# Mutations in a nanobody designed against a DUF721 protein

The target is a DUF721 domain-containing protein from an uncultured bacterium.

Target sequence: MNFNLNLKKFSQNSEIIISSLIFSKLKNFLTLKNKPELFPYISSIKNNNWIVFIKTSKPIVNTELKLFYEEIVELIKEAFATFWIEYKEVKVMFK

Starting nanobody, numbered sequentially along the chain: DVQLVESGGGLVQPGGSLRLSCAASESIFKDNLMAWYRQGPGEQRELVAVILTDGQQVYADSVKGRFTISRDNAKNMVYLLMSNLRPEDTAVYYCNRLAGTPWGQGTQVTVSS

A model of the two together, with the target as the first chain:
Amino acid sequence: MNFNLNLKKFSQNSEIIISSLIFSKLKNFLTLKNKPELFPYISSIKNNNWIVFIKTSKPIVNTELKLFYEEIVELIKEAFATFWIEYKEVKVMFK
Amino acid sequence: DVQLVESGGGLVQPGGSLRLSCAASESIFKDNLMAWYRQGPGEQRELVAVILTDGQQVYADSVKGRFTISRDNAKNMVYLLMSNLRPEDTAVYYCNRLAGTPWGQGTQVTVSS
């Protein structure tokens, strides 16, 4: 996609947009990996200063998602790039 | 197969109102954030409003308080109610899932006295 989505024009709730795009990208990623059953257990995704917290309702799902750590980091970078968000390093924490 | 159809645009006077509609295929709509974008003459397409799957709404500052986005999950429809329209709202309006492709043809909104 070649559109630049400038979230600076959204003074409120821009974090919700970012988190929701990451959620959508993660859903698509898990489908491509033949693991769509993991997605319903992901309860929240929050971004705080380039640390993305992914909370799940089952510890085994955390373990499964950690196997894709680097790929999950890359899809988060794509979401940040979509919104022209500058970042130095993206880290993911599973809860 | 037609994936996105925007409609409801037209010519309206400043201060007027329009209601845009978007029919989306299930694959674009289901479980996705839906959004309205617009592209004015000589401008890049910009995000105007976003609606989450649970109906939570987020707006660009330039339209907050004047535009209302809504969705009907049973019908795979997205709407944009535009009020108190201004000449600077003149654009082709597009709907899509957030950050998605493909694009529909859009619907022209022209605000002119």
């Amino acid at each position: 996609m070649n559109f630049n989505l400038n979230l600076k024009k959204f003074s409120q709730n821009s974090e919700i947009i970012i988190s929701s795009l990451i959620f959508s990208k993660l859903k698509n990623f898990l489908t491509l990996k033949n693991k769509p059953e993991l997605f319903p257990y992901i309860s929240s995704i929050k971004n705080n200063n380039w640390i993305v917290f992914i909370k799940t309702s089952k510890p085994i799902v955390n373990t499964e998602l950690k196997l894709f750590y680097e790929e999950i980091v890359e899809l988060i970078k794509e979401a940040f790039a979509t919104f022209w968000i500058e970042y130095k390093e993206v880290k993911v924490m599973f809860k | 197969d037609v994936q996105l159809v925007e409609s409801g645009g037209g010519l309206v006077q400043p201060g007027g109102s329009l209601r845009l509609s978007c029919a989306a295929s299930e694959s674009i709509f289901k479980d996705n954030l839906m959004a309205w974008y617009r592209q004015g003459p000589g401008e890049q397409r910009e995000l105007v409003a976003v609606i989450l799957t649970d109906g939570q709404q987020v707006y660009a500052d330039s339209v907050k308080g004047r535009f209302t986005i809504s969705r009907d999950n049973a019908k795979n429809m997205v709407y944009l109610l535009m009020s108190n329209l201004r000449p600077e709202d003149t654009a082709v309006y597009y709907c899509n899932r957030l950050a998605g492709t493909p694009w529909g043809q859009g619907t022209q909104v022209t605000v002119s006295s």

All structures and binding outcomes are computed predictions, untested by experiment.

## 1. Phenylalanine at position 98

With phenylalanine in place of Leu98 in CDR3, the nanobody is predicted to bind worse than the starting design, which serves as the reference. The leucine only brushes target Leu5, Ile17, Leu21 and Phe83, and the variant has no reliable pose. A rigid ring may fit this hydrophobic patch poorly.

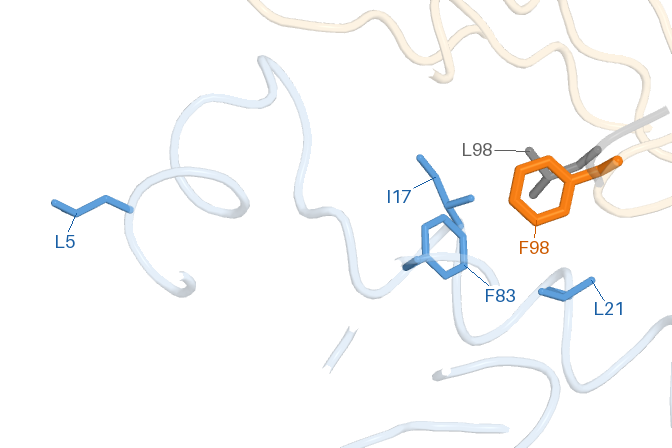
Phenylalanine (orange) in place of Leu98 (gray), with target Leu5, Ile17, Leu21 and Phe83 (blue). The close-ups each come from a single predicted structure, whose polar contacts are dashed; the text follows the consensus of the predictions, so the two can differ.

## 2. Arginine at position 100

Arginine in place of Gly100 in CDR3 is predicted to impair binding. The glycine has no stable target contact and the variant cannot be placed with confidence, so the contacts do not explain the loss.

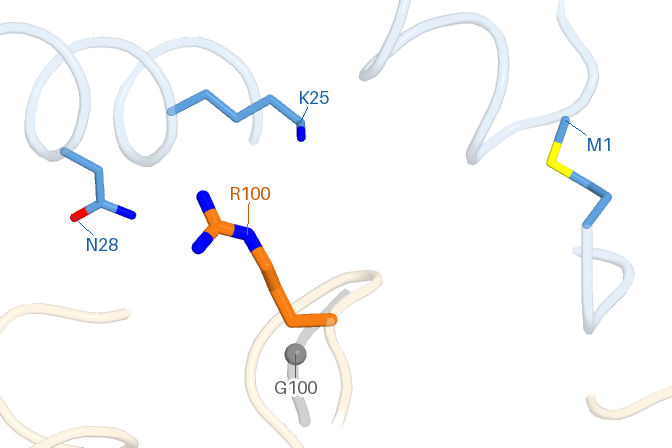
Arginine in place of Gly100, with target Met1, Lys25 and Asn28.

## 3. Positions 31, 33, 52 and 98

This trial puts threonine in place of Asp31, isoleucine in place of Leu33, tyrosine in place of Leu52 and valine in place of Leu98. Predicted affinity is lower. In the reference's CDR1, Asp31 forms a salt bridge with target Lys27, and Leu33 rests against target Ser20. Neutral threonine cannot keep that bridge, but with several mutations and an uncertain pose, the cause remains open.

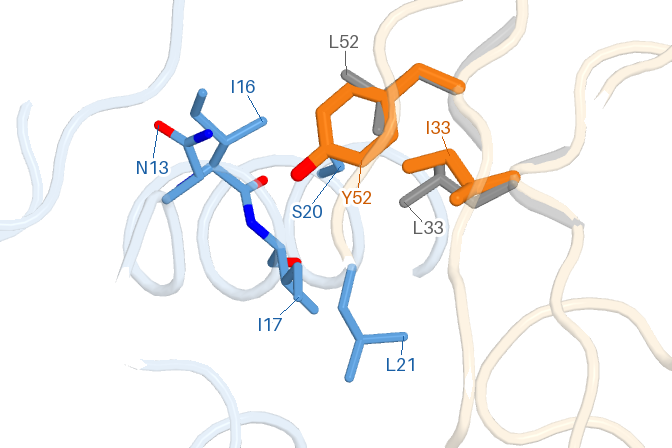
Tyrosine in place of Leu52 and isoleucine in place of Leu33, overlaid on the reference pose, with target Asn13, Ile16, Ile17, Ser20 and Leu21.

## 4. Serine at position 100

Serine in place of Gly100 leaves predicted binding about the same. Neither residue engages the target consistently. A backbone hydrogen bond appears between framework Arg45 and target Asn4 without evident benefit, and the reference stays.

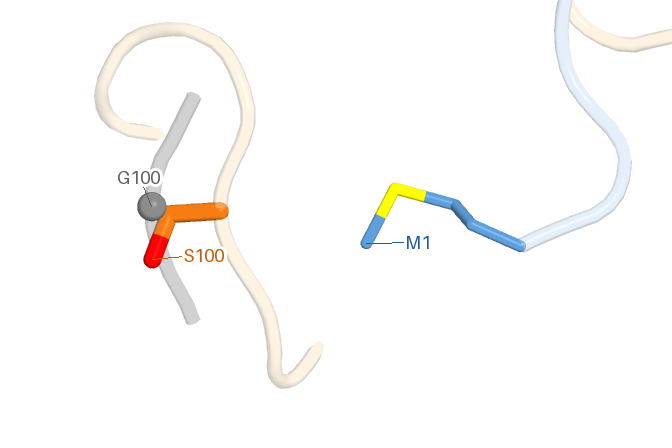
Serine in place of Gly100, with target Met1.

## 5. Positions 33, 52, 58 and 98

A variant with valine in place of Leu33, threonine in place of Leu52, isoleucine in place of Val58 and aspartate in place of Leu98 is predicted to bind worse. The reference's Val58, in CDR2, sits against target Phe10, Asn13 and Ile17, while the variant has no dependable pose. A charge in the hydrophobic surroundings of nanobody position 98 could be costly, though this trial does not isolate it.

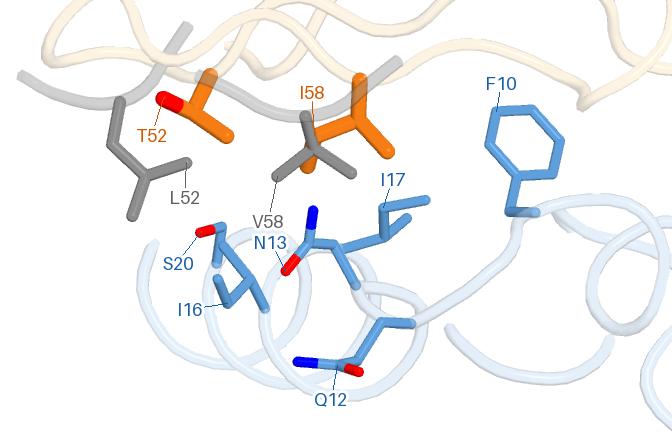
Isoleucine in place of Val58 and threonine in place of Leu52, with target Phe10, Gln12, Asn13, Ile16, Ile17 and Ser20.

## 6. Positions 30, 54, 56 and 100

With arginine in place of Lys30, asparagine in place of Asp54, arginine in place of Gln56 and glutamate in place of Gly100, predicted affinity is essentially unchanged. Arg56 lies against target Ile16, which the glutamine only grazes. The other positions make no lasting contact before or after, which may explain their tolerance. These mutations are not kept.

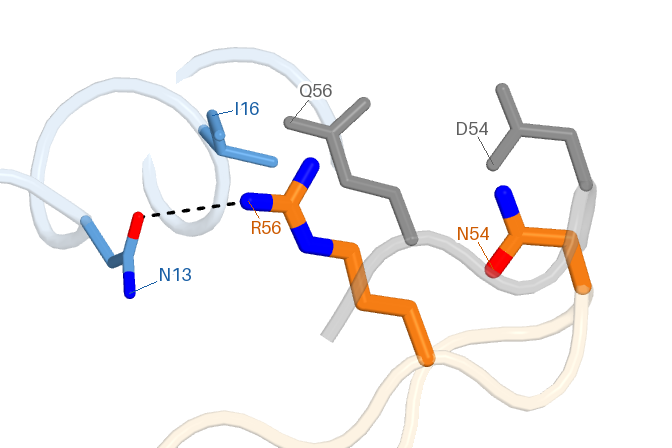
Arginine in place of Gln56 and asparagine in place of Asp54, with target Asn13 and Ile16.

## 7. Tyrosine at position 33

Tyrosine in place of Leu33 in CDR1 lowers predicted affinity. Leucine meets the target helix at Ser20, whereas the variant yields no trustworthy pose. The space against the helix may be too tight for an aromatic ring.

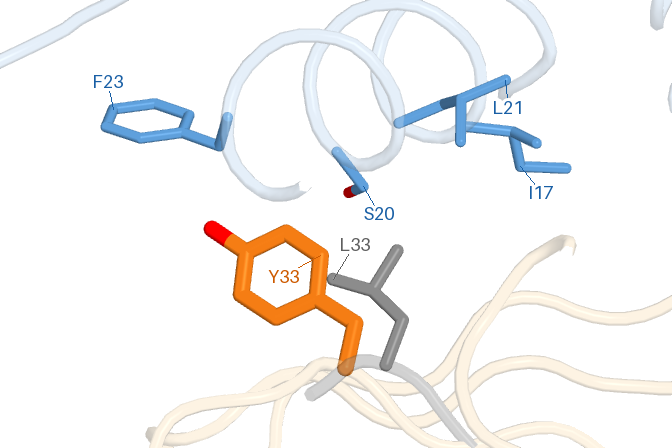
Tyrosine in place of Leu33, with target Ile17, Ser20, Leu21 and Phe23.

## 8. Glycine at position 99

Glycine in place of Ala99 in CDR3 is predicted to improve binding. Alanine's contact with target Leu21 is lost, and glycine only skims target Thr82. The gains appear in CDR1: Asp31 adds a backbone hydrogen bond to target Ser24, Asn32 hydrogen-bonds to target Asn28, and Leu33 reaches target Leu21. Removing the methyl group may let CDR1 settle closer to the helix. This variant becomes the reference.

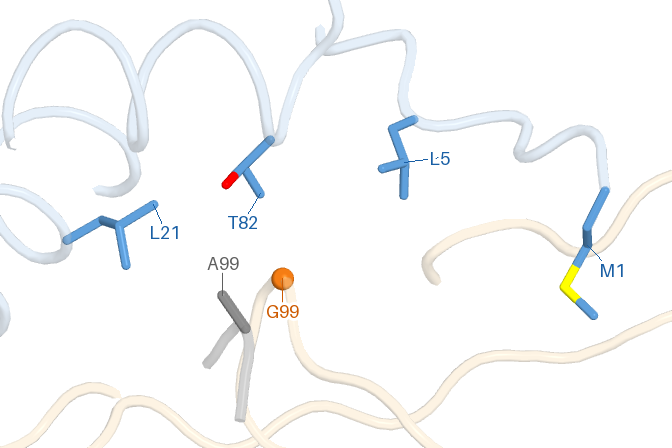
Glycine in place of Ala99, with target Met1, Leu5, Leu21 and Thr82.

## 9. Asparagine at position 58

With asparagine in place of Val58, the nanobody is predicted to bind worse. Valine contacts target Phe10, Asn13 and Ile17, and the variant's placement is uncertain. A polar amide probably suits this largely nonpolar patch less well.

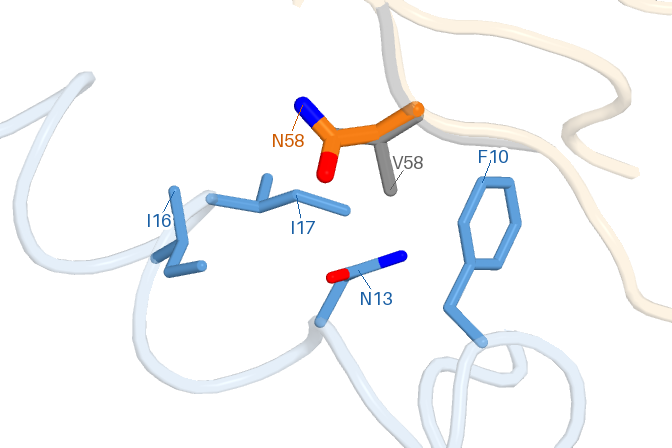
Asparagine in place of Val58, with target Phe10, Asn13, Ile16 and Ile17.

## 10. Phenylalanine at position 98, with Gly99

Phenylalanine in place of Leu98, now beside Gly99, gives far lower predicted affinity. In this reference the leucine packs against target Phe83, and the variant has no credible pose. Together with trial 1, this suggests that the site accommodates leucine more readily than a bulkier ring.

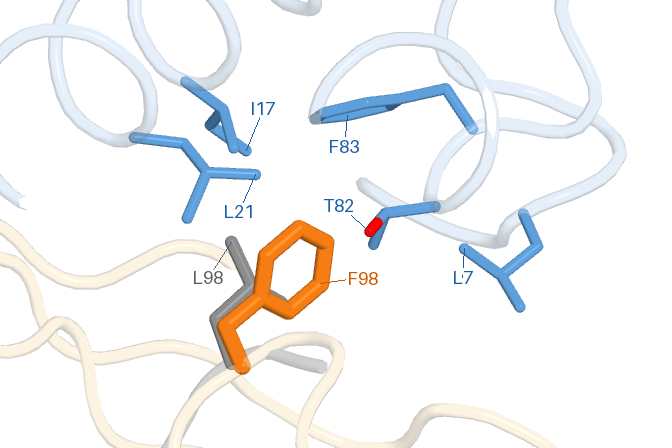
Phenylalanine in place of Leu98, with target Leu7, Ile17, Leu21, Thr82 and Phe83.

## 11. Tyrosine at position 33, with Gly99

Tyrosine in place of Leu33 is predicted to impair binding severely in the current reference. The leucine now contacts target Ser20 and Leu21, and the variant again cannot be positioned reliably. Crowding against the helix remains a plausible cause.

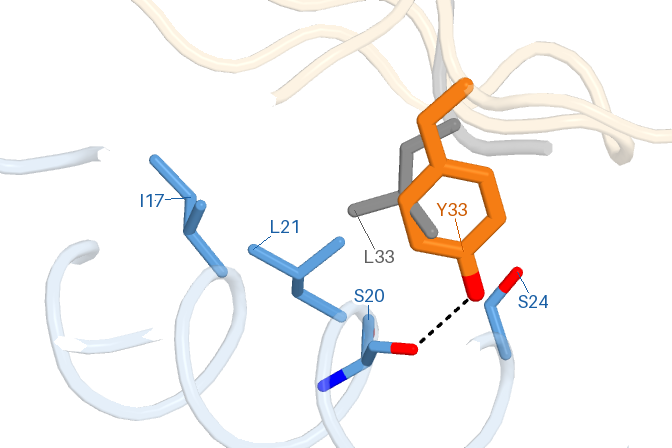
Tyrosine in place of Leu33, with target Ile17, Ser20, Leu21 and Ser24.

## 12. Arginine at position 52

With arginine in place of Leu52 in CDR2, the design is predicted to bind far worse. Leucine lies against target Ile16 and Ser20, and no convincing pose emerges with arginine. A long, charged side chain may disrupt this close packing.

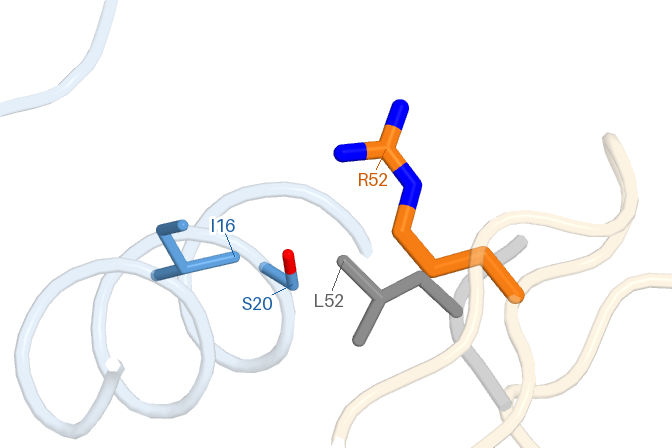
Arginine in place of Leu52, with target Ile16 and Ser20.

## 13. Methionine at position 53

Methionine in place of Thr53 in CDR2 gives higher predicted affinity. Threonine makes no persistent contact, whereas methionine rests on target Ser24. Its longer, flexible side chain appears to span a gap to the helix. The new reference carries Met53 and Gly99.

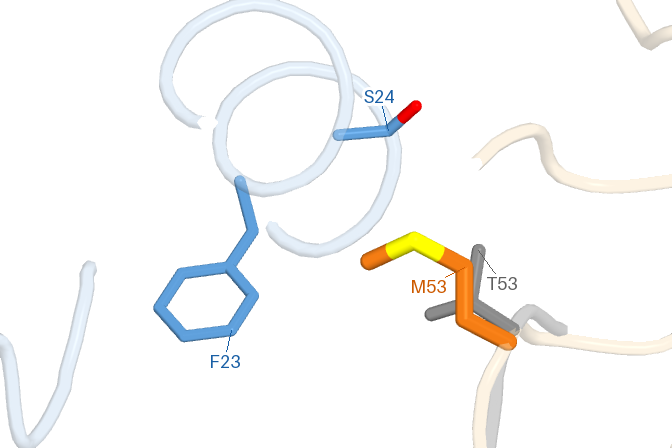
Methionine in place of Thr53, with target Phe23 and Ser24.

## 14. Glutamate at position 31

Glutamate in place of Asp31 is predicted to impair binding. It keeps the salt bridge and packing with target Lys27 and the backbone hydrogen bond to target Ser24, but neighboring Asn32 loses its hydrogen bond to target Asn28. The extra methylene may shift CDR1, so conserving charge seems insufficient here.

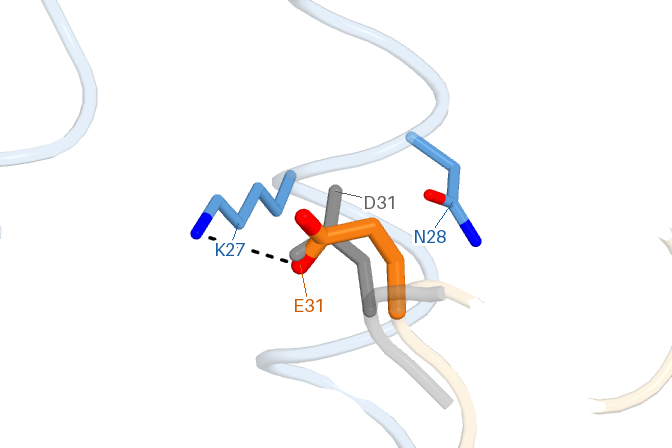
Glutamate in place of Asp31, with target Lys27 and Asn28.

## 15. Positions 56 to 59

CDR2 receives arginine in place of Gln56, proline in place of Gln57, phenylalanine in place of Val58 and serine in place of Tyr59. The variant is predicted to bind better. Phe58 retains valine's contacts with target Phe10, Asn13 and Ile17 and adds Ile16. Arg56 and Ser59 touch the target only lightly and Pro57 has no steady contact, much like their predecessors.

Nanobody Val50 and Asp61 gain packing against target Phe10, while Leu52 loses its packing against target Ile16. Broader coverage by the ring is a plausible explanation, although no single mutation can be credited. All four enter the reference.

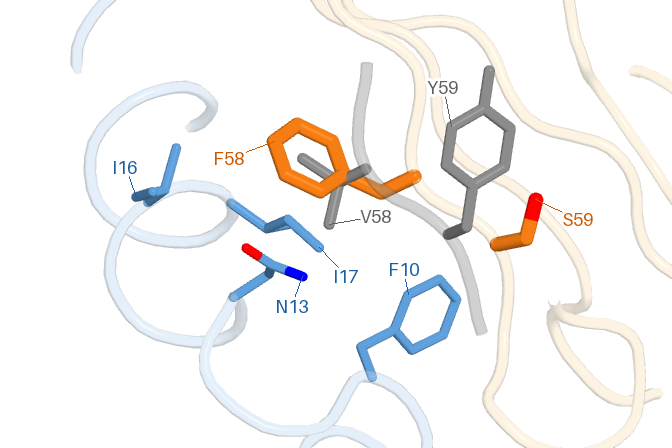
Phenylalanine in place of Val58 and serine in place of Tyr59, with target Phe10, Asn13, Ile16 and Ile17.

## 16. Leucine at position 99

With leucine in place of Gly99, predicted affinity is lower. Leucine packs against target Leu21, Lys25 and Thr82, whereas glycine hardly reaches Thr82, so added contact is no guarantee of improvement. Since glycine also outperforms alanine, small size or backbone freedom may matter more here.

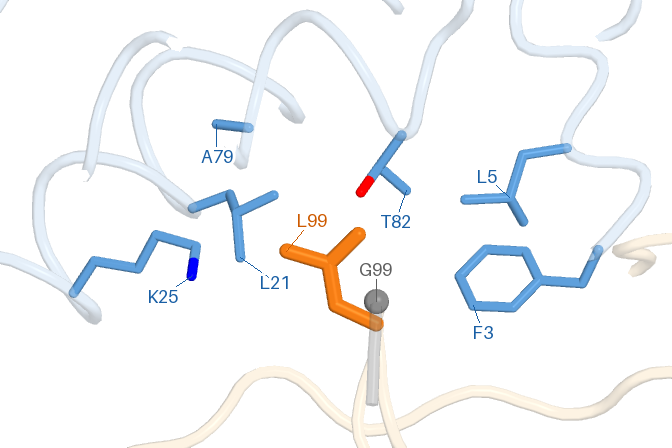
Leucine in place of Gly99, with target Phe3, Leu5, Leu21, Lys25, Ala79 and Thr82.

## 17. Positions 31, 32, 58 and 98

Threonine in place of Asp31, glutamine in place of Asn32, isoleucine in place of Phe58 and glutamine in place of Leu98 together are predicted to impair binding greatly. Thr31 still touches target Lys27 but lacks the salt bridge, and both CDR1 positions lose their hydrogen bonds to target Ser24. Ile58 does not reach target Ile16. Gln98 gives up target Phe83 while gaining hydrogen bonds to target Ser24 and the Lys25 backbone.

Elsewhere, nanobody Val50 trades target Phe10 for Ile17, and Met53 gains target Phe23. The new contacts apparently fail to offset the losses, whose individual costs cannot be separated.

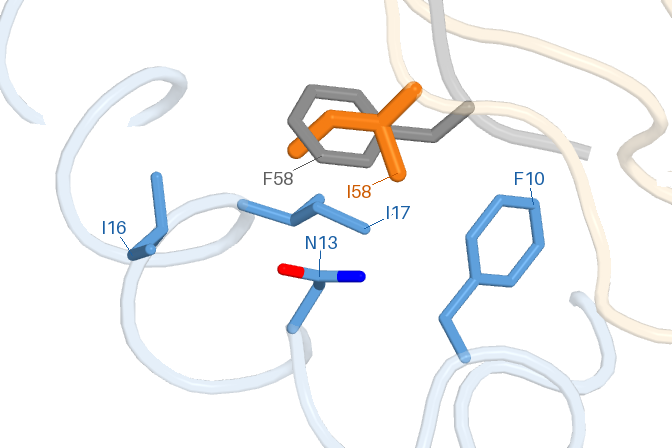
Isoleucine in place of Phe58, with target Phe10, Asn13, Ile16 and Ile17.

## 18. Tyrosine at position 52

With tyrosine in place of Leu52, predicted affinity is much lower. Leucine sits against target Ser20, and the variant has no well-defined pose. As with arginine, the replacement may be too large or too polar for the site.

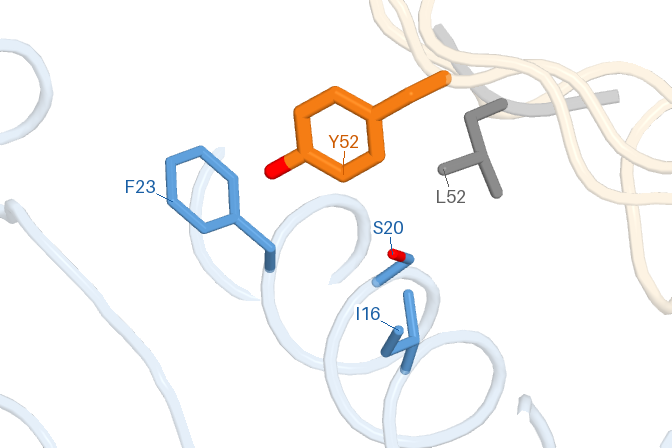
Tyrosine in place of Leu52, with target Ile16, Ser20 and Phe23.

## 19. Threonine at position 59

Threonine in place of Ser59 makes no appreciable difference to predicted binding. Both residues merely graze target Phe10, so the added methyl group seems to matter little. The reference keeps serine.

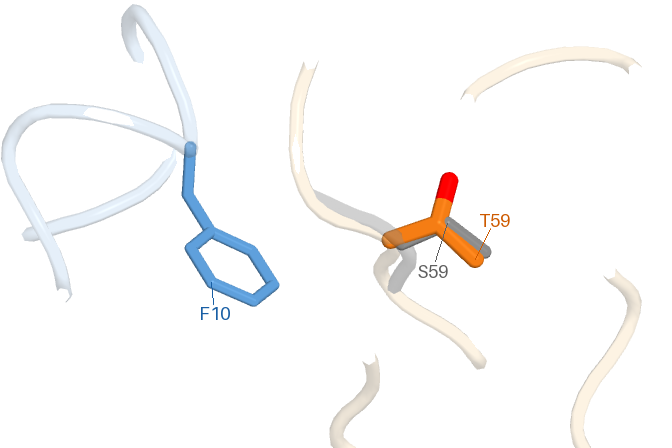
Threonine in place of Ser59, with target Phe10.

## Final design and target preferences

The best design comes from trial 15 and carries Met53, Arg56, Pro57, Phe58, Ser59 and Gly99. It is predicted to bind far better than the starting nanobody, with moderate confidence in the modelled interface.

Final sequence: DVQLVESGGGLVQPGGSLRLSCAASESIFKDNLMAWYRQGPGEQRELVAVILMDGRPFSADSVKGRFTISRDNAKNMVYLLMSNLRPEDTAVYYCNRLGGTPWGQGTQVTVSS

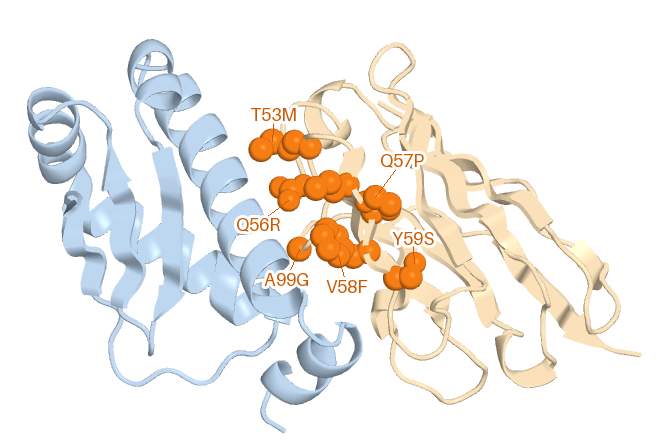
The final complex, with the target pale blue, the nanobody pale orange and side chains that differ from the start as orange spheres.

The predictions favor a hydrophobic surface around target Phe10, formed by nanobody Leu47, Val50, Phe58 and Ala60, with Phe58 extending to target Ile16 and Ile17. Beside it, framework Glu46 forms a salt bridge with target Lys9, and Asp61 hydrogen-bonds to target Lys9 and Ser11.

Further along the helix, they favor leucines at nanobody positions 33, 52 and 98, which together cover target Ser20, Leu21 and Phe83, and a methionine at 53 that reaches target Ser24. In CDR1, the short, acidic Asp31 pairs with target Lys27, while Asn32 hydrogen-bonds to target Ser24 and Asn28. Glycine is preferred at nanobody position 99.

On the nanobody, the predictions disfavor the aromatic replacements tried at 33, 52 and 98, arginine at 52 or 100, asparagine at 58, glutamate at 31, and alanine or leucine at 99.